# Nanobody variants against a Deinococcus KH domain-containing protein

The target was a KH domain-containing protein from Deinococcus, possibly one domain of it. The site was largely helical, with a hydrophobic centre bordered by polar and charged residues.

Target sequence: MNRDQGQHYGPDQQIDVEELVEFLARQMVDEPEQVRVHRQGQTLLIRVGEGEEGRLIGRQGRVIQAIRTLARSATPPRSRLTVDLDGPRSAHKEKRRP

Starting nanobody: QLQLVESGGGLVQPGGSLRLSCAASGFTSGNNFMAWVRQPHGKGLEYIATINLNTGAAYYSDSVKGRFTISRDNAKNTLYLQMNSLKPEDTAMYYCARLDVEGGRLPVYKGQGTQVTVSS

The two are predicted to dock like this:
Amino acid sequence: MNRDQGQHYGPDQQIDVEELVEFLARQMVDEPEQVRVHRQGQTLLIRVGEGEEGRLIGRQGRVIQAIRTLARSATPPRSRLTVDLDGPRSAHKEKRRP
Amino acid sequence: QLQLVESGGGLVQPGGSLRLSCAASGFTSGNNFMAWVRQPHGKGLEYIATINLNTGAAYYSDSVKGRFTISRDNAKNTLYLQMNSLKPEDTAMYYCARLDVEGGRLPVYKGQGTQVTVSS
């Protein structure tokens, strides 16, 4: 009955998730043209315009956490895909959030 | 209490069209997103169209761009998916979903779904 093994969803499933994440990020900021999403390993990194990182993070990290959850729901259950902010152009120190 | 009821699915030949509806009742303010999500039998969920309820901005996956159109009628609290040029690979259970990105938690609310079968 299972003709597909659940491991072959279609050739561009990962690209579709990147584009969905980019769409959502663009909706959260005032300068959507500054939003870039790229993949590094199993992480989608989101860069936003200067000073808009807080909009993407949201209060208590709620927006970025929702984006992470949505990305996982759009990928196979065994996927280890995650989402994080890309480092800004300035020398910032990345902090781990719970 | 939010309820989502999908309808409009059915059996259609390749090249045909269908229009899906999602009736939302309860609290559906315009601060969030709604989506159409499909699940082919035995496979994972695919987010195929997403709309910002505030602005009307829409996203489509590559698999449906140019063939499907998401829209909404805020006065009726109804979300639509117009599906044209249907292909056998569009066969799936289709769900509408409410996405609460601003609230920071995504229980993805889905209805029971409506089956679309594209077969000759």

Target Leu20, Phe23, Leu24, Met28 and Leu70 supplied much of the hydrophobic surface, and Asp16 and Glu19 formed an acidic edge. All structures and binding outcomes were computed, not measured. Each round mutated the running best nanobody, and mutations were carried forward only where stated.

## 1. p.Tyr59Leu + p.Leu99Trp

Binder Tyr59 hydrogen-bonded to the target's Asp16 backbone and lay against its Glu19, Leu20 and Phe23, while binder Leu99 met target Leu70. The predicted effect was negative. No reliable pose emerged; either the lost hydrogen bond or the bulky tryptophan may have been responsible.

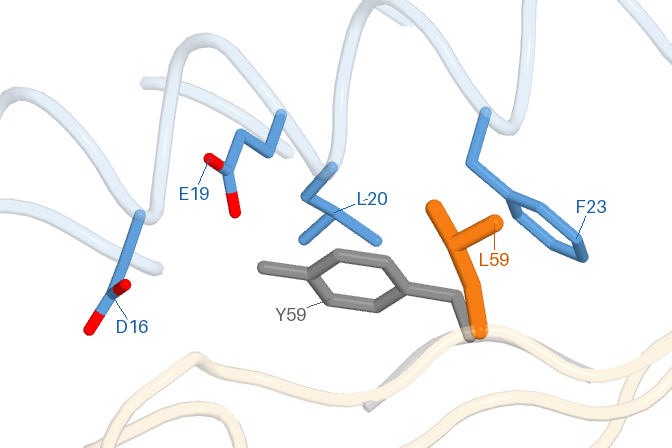
Mutation p.Tyr59Leu is overlaid on the earlier pose, with the old side chain gray, the new one orange and target Asp16, Glu19, Leu20 and Phe23 blue. These views use one predicted model apiece and draw its polar contacts as dashes; the description keeps to bonds found in a majority of the models.

## 2. p.Gly104Gln + p.Leu106Met

Binder Gly104 grazed target Arg62 and Ala66, and Leu106 rested on target Thr69. The variant came out behind in the prediction and could not be placed confidently. Replacing glycine may have restricted the loop, although neither mutation was tested alone.

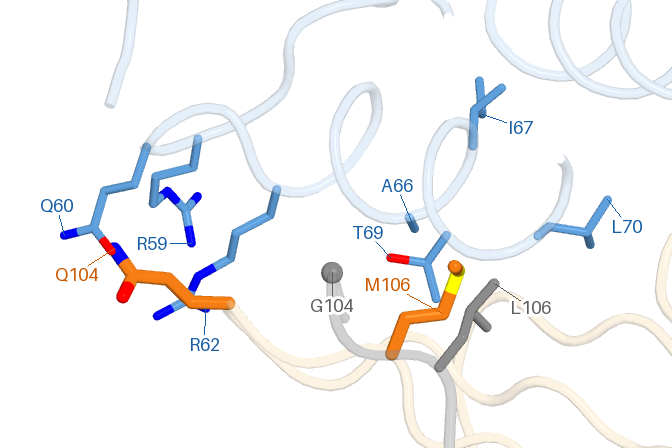
Mutations p.Gly104Gln + p.Leu106Met are overlaid on the earlier pose near target Arg62, Ala66 and Thr69.

## 3. p.Val108Leu

Binder Val108 had no consistent contact with the target. Lengthening it to leucine was predicted to diminish binding. The pose became uncertain, and the contacts did not explain why.

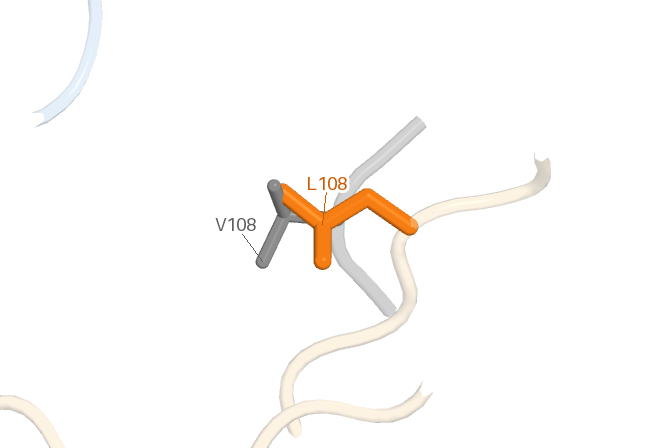
Mutation p.Val108Leu is overlaid on the earlier pose, with no target residue close enough to draw.

## 4. p.Ala58Ile

Binder Ala58 only brushed target Phe23. The isoleucine variant outperformed the start in silico and became the running best. Ile58 still made only glancing contact, but its neighbour Ala57 now packed against that ring. The branched side chain may have helped indirectly by steadying the local backbone.

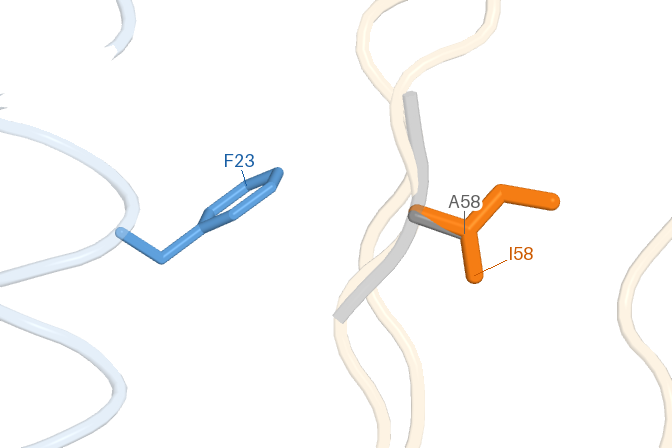
Mutation p.Ala58Ile is shown beside target Phe23.

## 5. p.Ala57Leu + p.Leu106Thr

Binder Ala57 sat against target Phe23, and Leu106 against target Ala66 and Thr69. The pair had a strongly negative predicted effect, leaving no dependable pose. Leucine may have crowded Phe23, or the smaller, polar threonine may have given up useful packing.

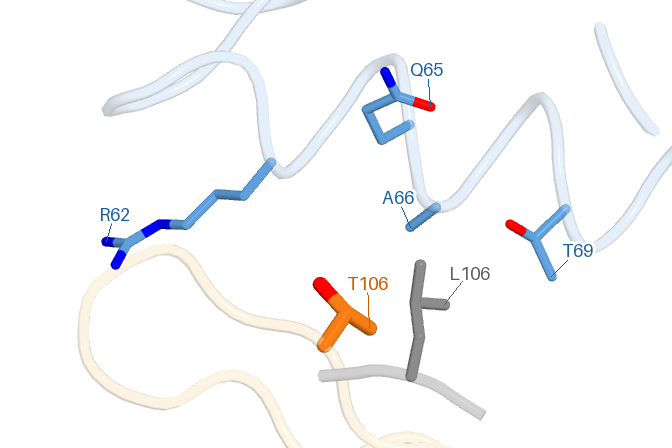
Mutation p.Leu106Thr is overlaid on the earlier pose near target Ala66 and Thr69.

## 6. p.Val101Met + p.Glu102Gly

Binder Val101 and Glu102 both leaned on target Met28. By the model, the variant was far less likely to bind. Its placement was unresolved, but glycine removed a contacting side chain and may also have loosened the loop.

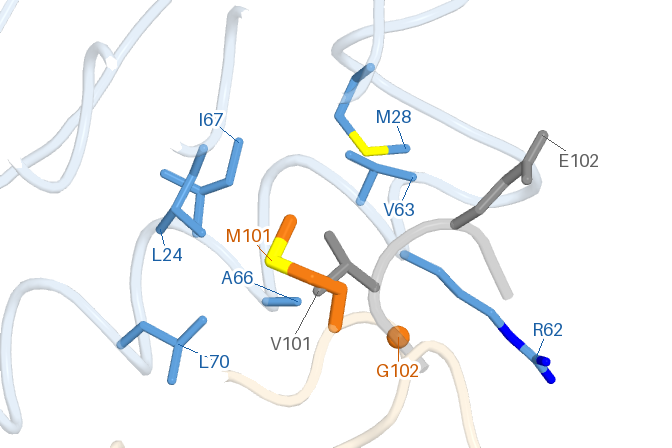
Mutations p.Val101Met + p.Glu102Gly are shown near target Leu24, Met28 and Val63.

## 7. p.Ala57Trp

Binder Ala57 met target Phe23 with a side chain of just one methyl group. Tryptophan came out far behind in the prediction, without a reliable pose. Together with round 5, this suggested that the position had little spare room.

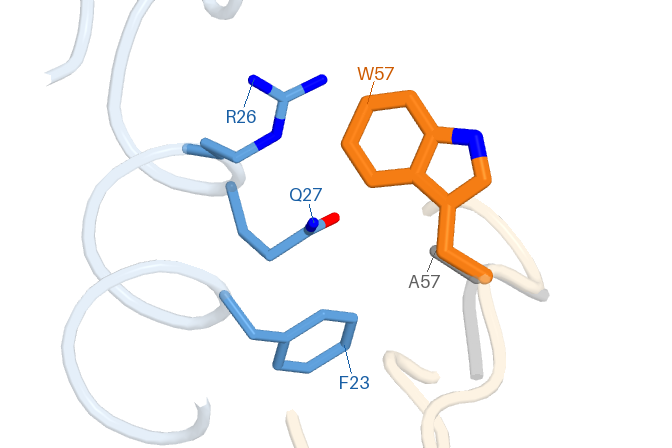
Mutation p.Ala57Trp is overlaid on the earlier pose near target Phe23, Arg26 and Gln27.

## 8. p.Tyr59Phe + p.Val101Tyr

Binder Tyr59 combined ring packing with a hydrogen bond to target Asp16, and Val101 touched target Met28. The mutations were predicted to diminish binding sharply, and the complex was poorly defined. Phenylalanine lacked the hydrogen-bonding hydroxyl, while tyrosine may have been too large at 101; their effects could not be separated.

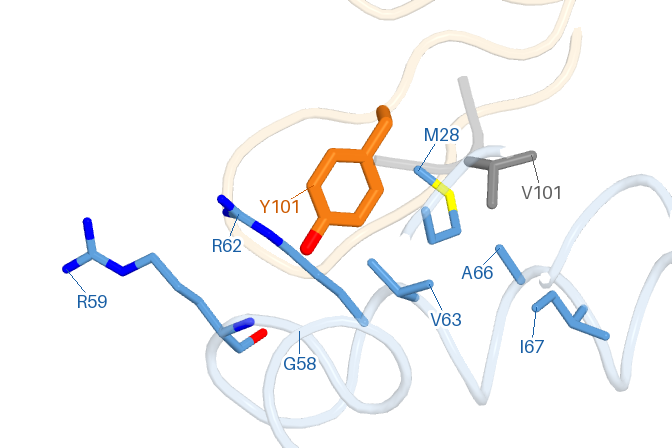
Mutation p.Val101Tyr is overlaid on the earlier pose near target Met28, Val63 and Ile67.

## 9. p.Thr50Ile + p.Tyr59His

Binder Thr50 and Tyr59 shared target Phe23, with the tyrosine also reaching target Asp16, Glu19 and Leu20. This variant underperformed in silico. Ile50 added target Leu20, and binder Leu99 and Val101 gained target Ala66 and Val63, respectively. However, His59 kept only Glu19 and Phe23, and binder Tyr47 lost target Leu70. The added packing apparently did not offset these losses, which included the hydrogen bond to Asp16.

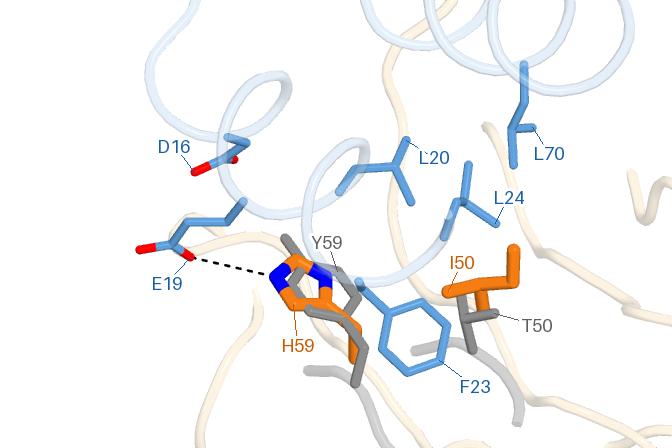
Mutations p.Thr50Ile + p.Tyr59His are shown with target Asp16, Glu19, Leu20 and Phe23.

## 10. p.Ile58Val + p.Gly104Trp

Binder Ile58 lightly touched target Phe23, as Gly104 did target Arg62 and Ala66. The predicted effect was large and negative. No trustworthy pose remained; tryptophan may not have fitted beside the helix, though valine could also have contributed.

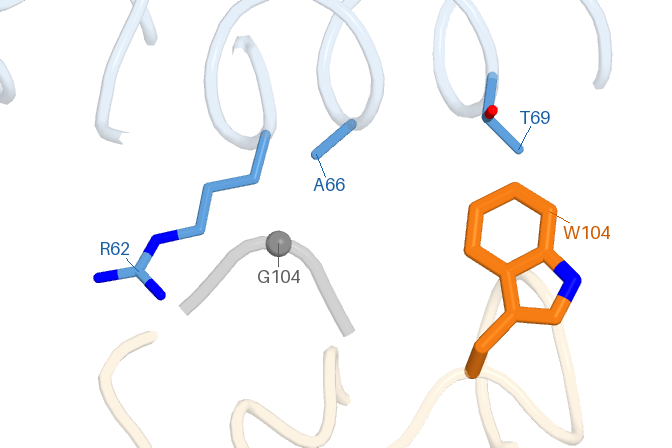
Mutation p.Gly104Trp is overlaid on the earlier pose near target Arg62, Ala66 and Thr69.

## 11. p.Glu102Asp

Binder Glu102 lay against target Met28. Aspartate underperformed badly in silico and left the pose uncertain. Because the charge was unchanged, glutamate's extra reach or its backbone preferences probably mattered.

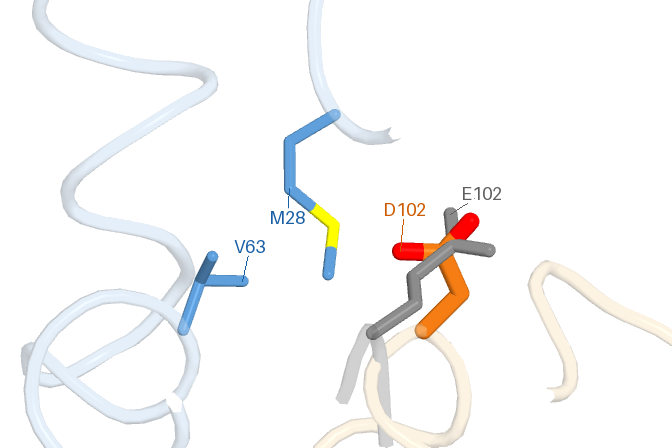
Mutation p.Glu102Asp is shown with target Met28 and Val63.

## 12. p.Val101Asp + p.Gly104Asp

Binder Val101 contacted target Met28, while Gly104 skimmed target Arg62 and Ala66. The double aspartate was much less likely to bind, by the model, and had no settled placement. Burying charge against a largely nonpolar surface was a plausible cost.

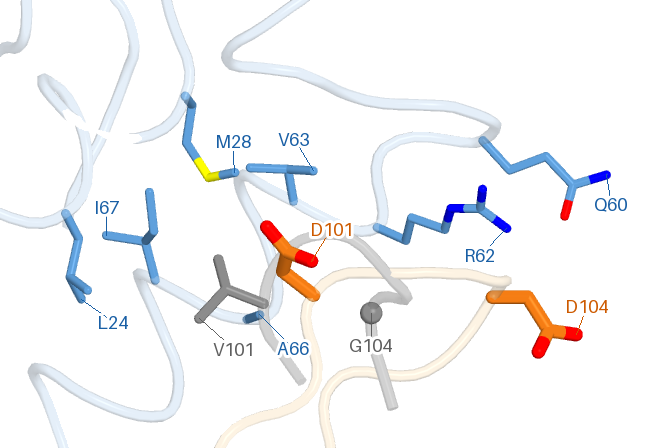
Mutations p.Val101Asp + p.Gly104Asp are overlaid on the earlier pose near target Met28, Arg62 and Ala66.

## 13. p.Asn52Val

Binder Asn52 formed a hydrogen bond with target Gln27. Valine came out behind in the prediction, with no clear pose. Its nonpolar side chain could not replace that bond, which probably explained the decline.

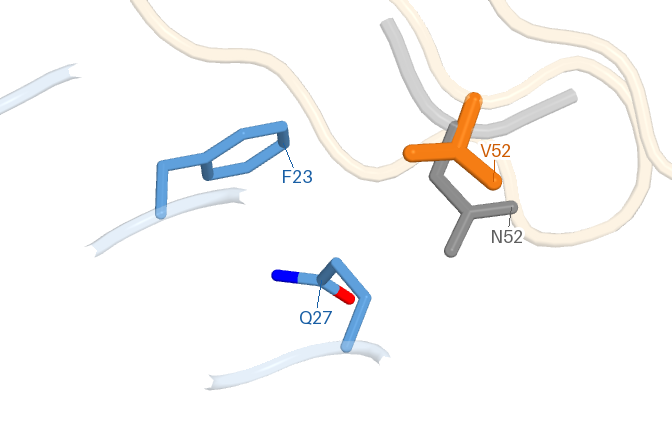
Mutation p.Asn52Val is shown with target Phe23 and Gln27.

## 14. p.Glu102Lys + p.Gly103His

Binder Glu102 rested on target Met28, and Gly103 just reached target Arg62. These mutations were predicted to diminish binding greatly. The complex could not be modelled confidently, but positive charge near Arg62 or reduced loop flexibility may have contributed.

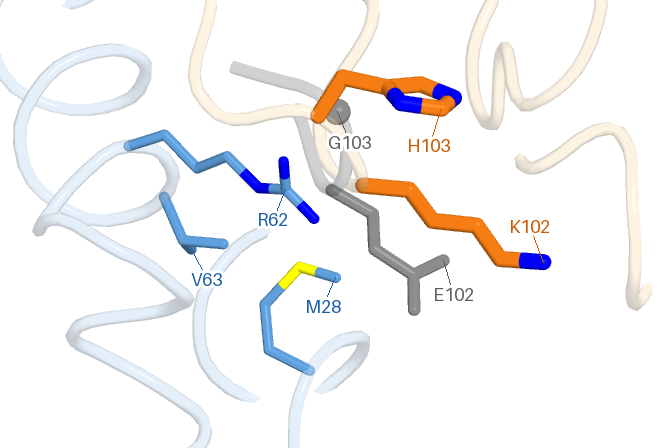
Mutations p.Glu102Lys + p.Gly103His are overlaid on the earlier pose near target Met28, Arg62 and Val63.

## 15. p.Arg105Asp + p.Val108Leu

Neither Arg105 nor Val108 of the binder touched the target consistently. The pair came out far ahead in the prediction and joined p.Ala58Ile in the running best. Leu108 packed against target Leu70, and binder Leu45 gained a backbone-to-backbone hydrogen bond with target Ser73. Asp105 made no lasting contact. Since p.Val108Leu alone had underperformed in round 3, any benefit from leucine apparently depended on Asp105 or Ile58, and the charge reversal may have acted through loop shape.

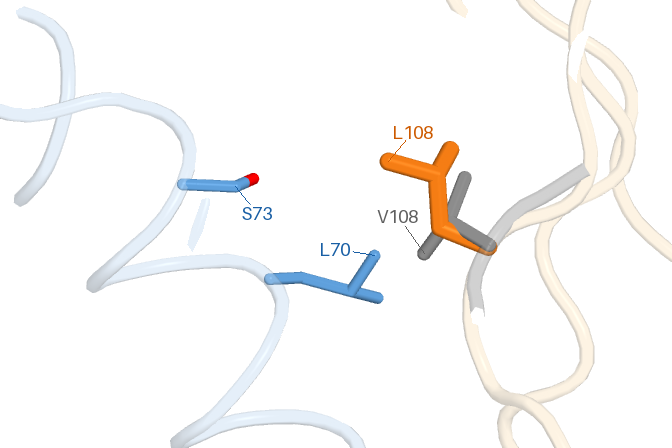
Mutation p.Val108Leu is shown with target Leu70 and Ser73.

## 16. p.Ile58Lys

Binder Ile58 made only marginal contact with target Phe23. Lysine had a strongly negative predicted effect. The marginal contact persisted, binder Val101 gained target Ala66, and binder Asp62 no longer lay close to the like-charged target Asp16. These changes did not explain the result, which again suggested an indirect role for position 58.

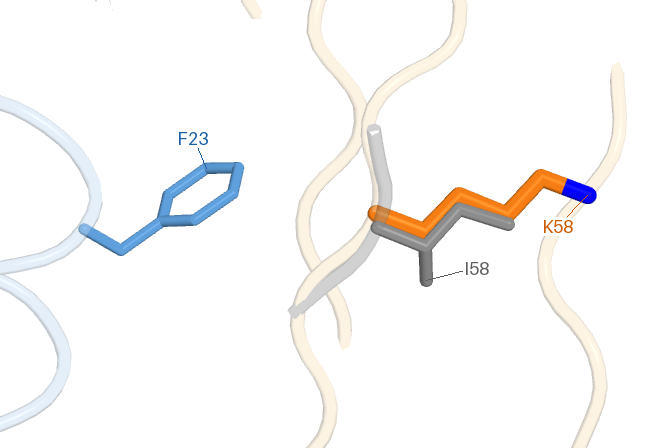
Mutation p.Ile58Lys is shown beside target Phe23.

## 17. p.Asn54Asp + p.Val101Leu

Binder Asn54 had no stable target contact, and Val101 touched target Met28. The pair was predicted to boost binding and was kept in the running best. Leu101 reached both Leu24 and Met28 of the target, and binder Gly104 gained a backbone-to-backbone hydrogen bond with target Ala66, although binder Leu99 lost target Leu70. Fuller hydrophobic packing was a plausible reason, but Asp54, still without a steady contact, could have helped indirectly.

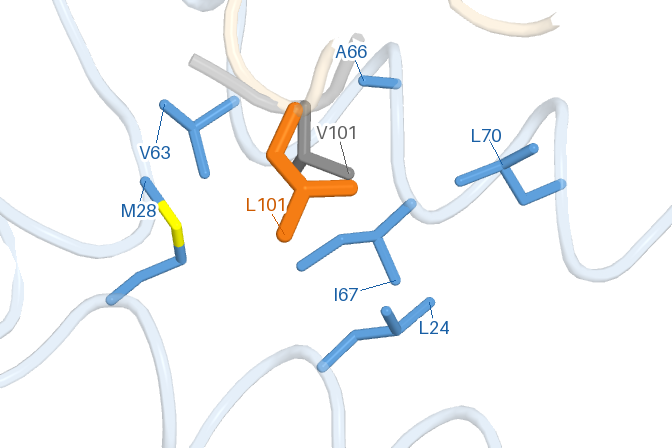
Mutation p.Val101Leu is shown with target Leu24, Met28 and Ala66.

## The final design and what the predictions favored

The best design overall carried p.Asn54Asp + p.Ala58Ile + p.Val101Leu + p.Arg105Asp + p.Val108Leu. It far outperformed the start in silico, and its interface was predicted with confidence.

Final nanobody: QLQLVESGGGLVQPGGSLRLSCAASGFTSGNNFMAWVRQPHGKGLEYIATINLDTGAIYYSDSVKGRFTISRDNAKNTLYLQMNSLKPEDTAMYYCARLDLEGGDLPLYKGQGTQVTVSS

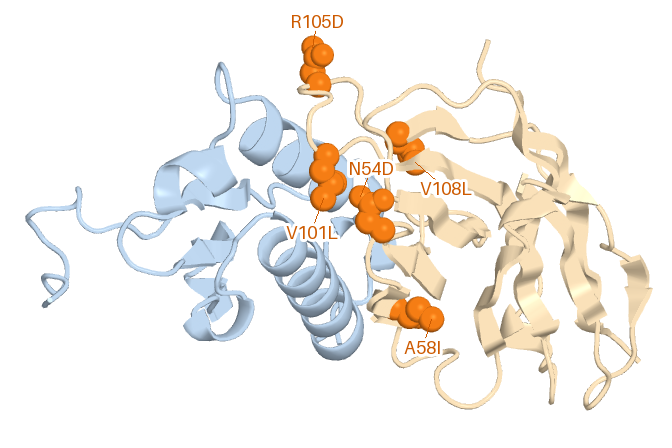
The final complex is shown with the target pale blue, the binder pale orange and side chains that differ from the start as orange spheres.

The predictions favored a binder that covered the hydrophobic helices and hydrogen-bonded around them. Binder Tyr59 did both, packing against target Glu19, Leu20 and Phe23 while bonding to the Asp16 backbone. Binder Tyr47 likewise covered target Leu20, Leu70 and Ala74 and bonded to Ser73. Target Phe23 was met by the binder's small Thr50 and Ala57, and target Gln27 by its aromatic Phe33 and polar Asn52.

In the binder's long loop, the favored combination was a medium aliphatic residue at 101, glutamate at 102 and glycine at 104, whose backbone bonded to target Arg62 and Ala66. Binder Pro107 covered target Ala66, Thr69 and Leu70, and outside the loop the Leu45 backbone held target Ser73. Ile58 and the Asp105 and Leu108 pair were also favored, though none was a main contact in the final model.

The predictions argued against bulk at binder position 57, lysine at 58, valine at 52 and a shorter acid at 102. Replacing Tyr59, Gly103, Gly104 or Leu106, or placing methionine, tyrosine or aspartate at 101, also appeared unfavorable, although that evidence came only from paired mutations.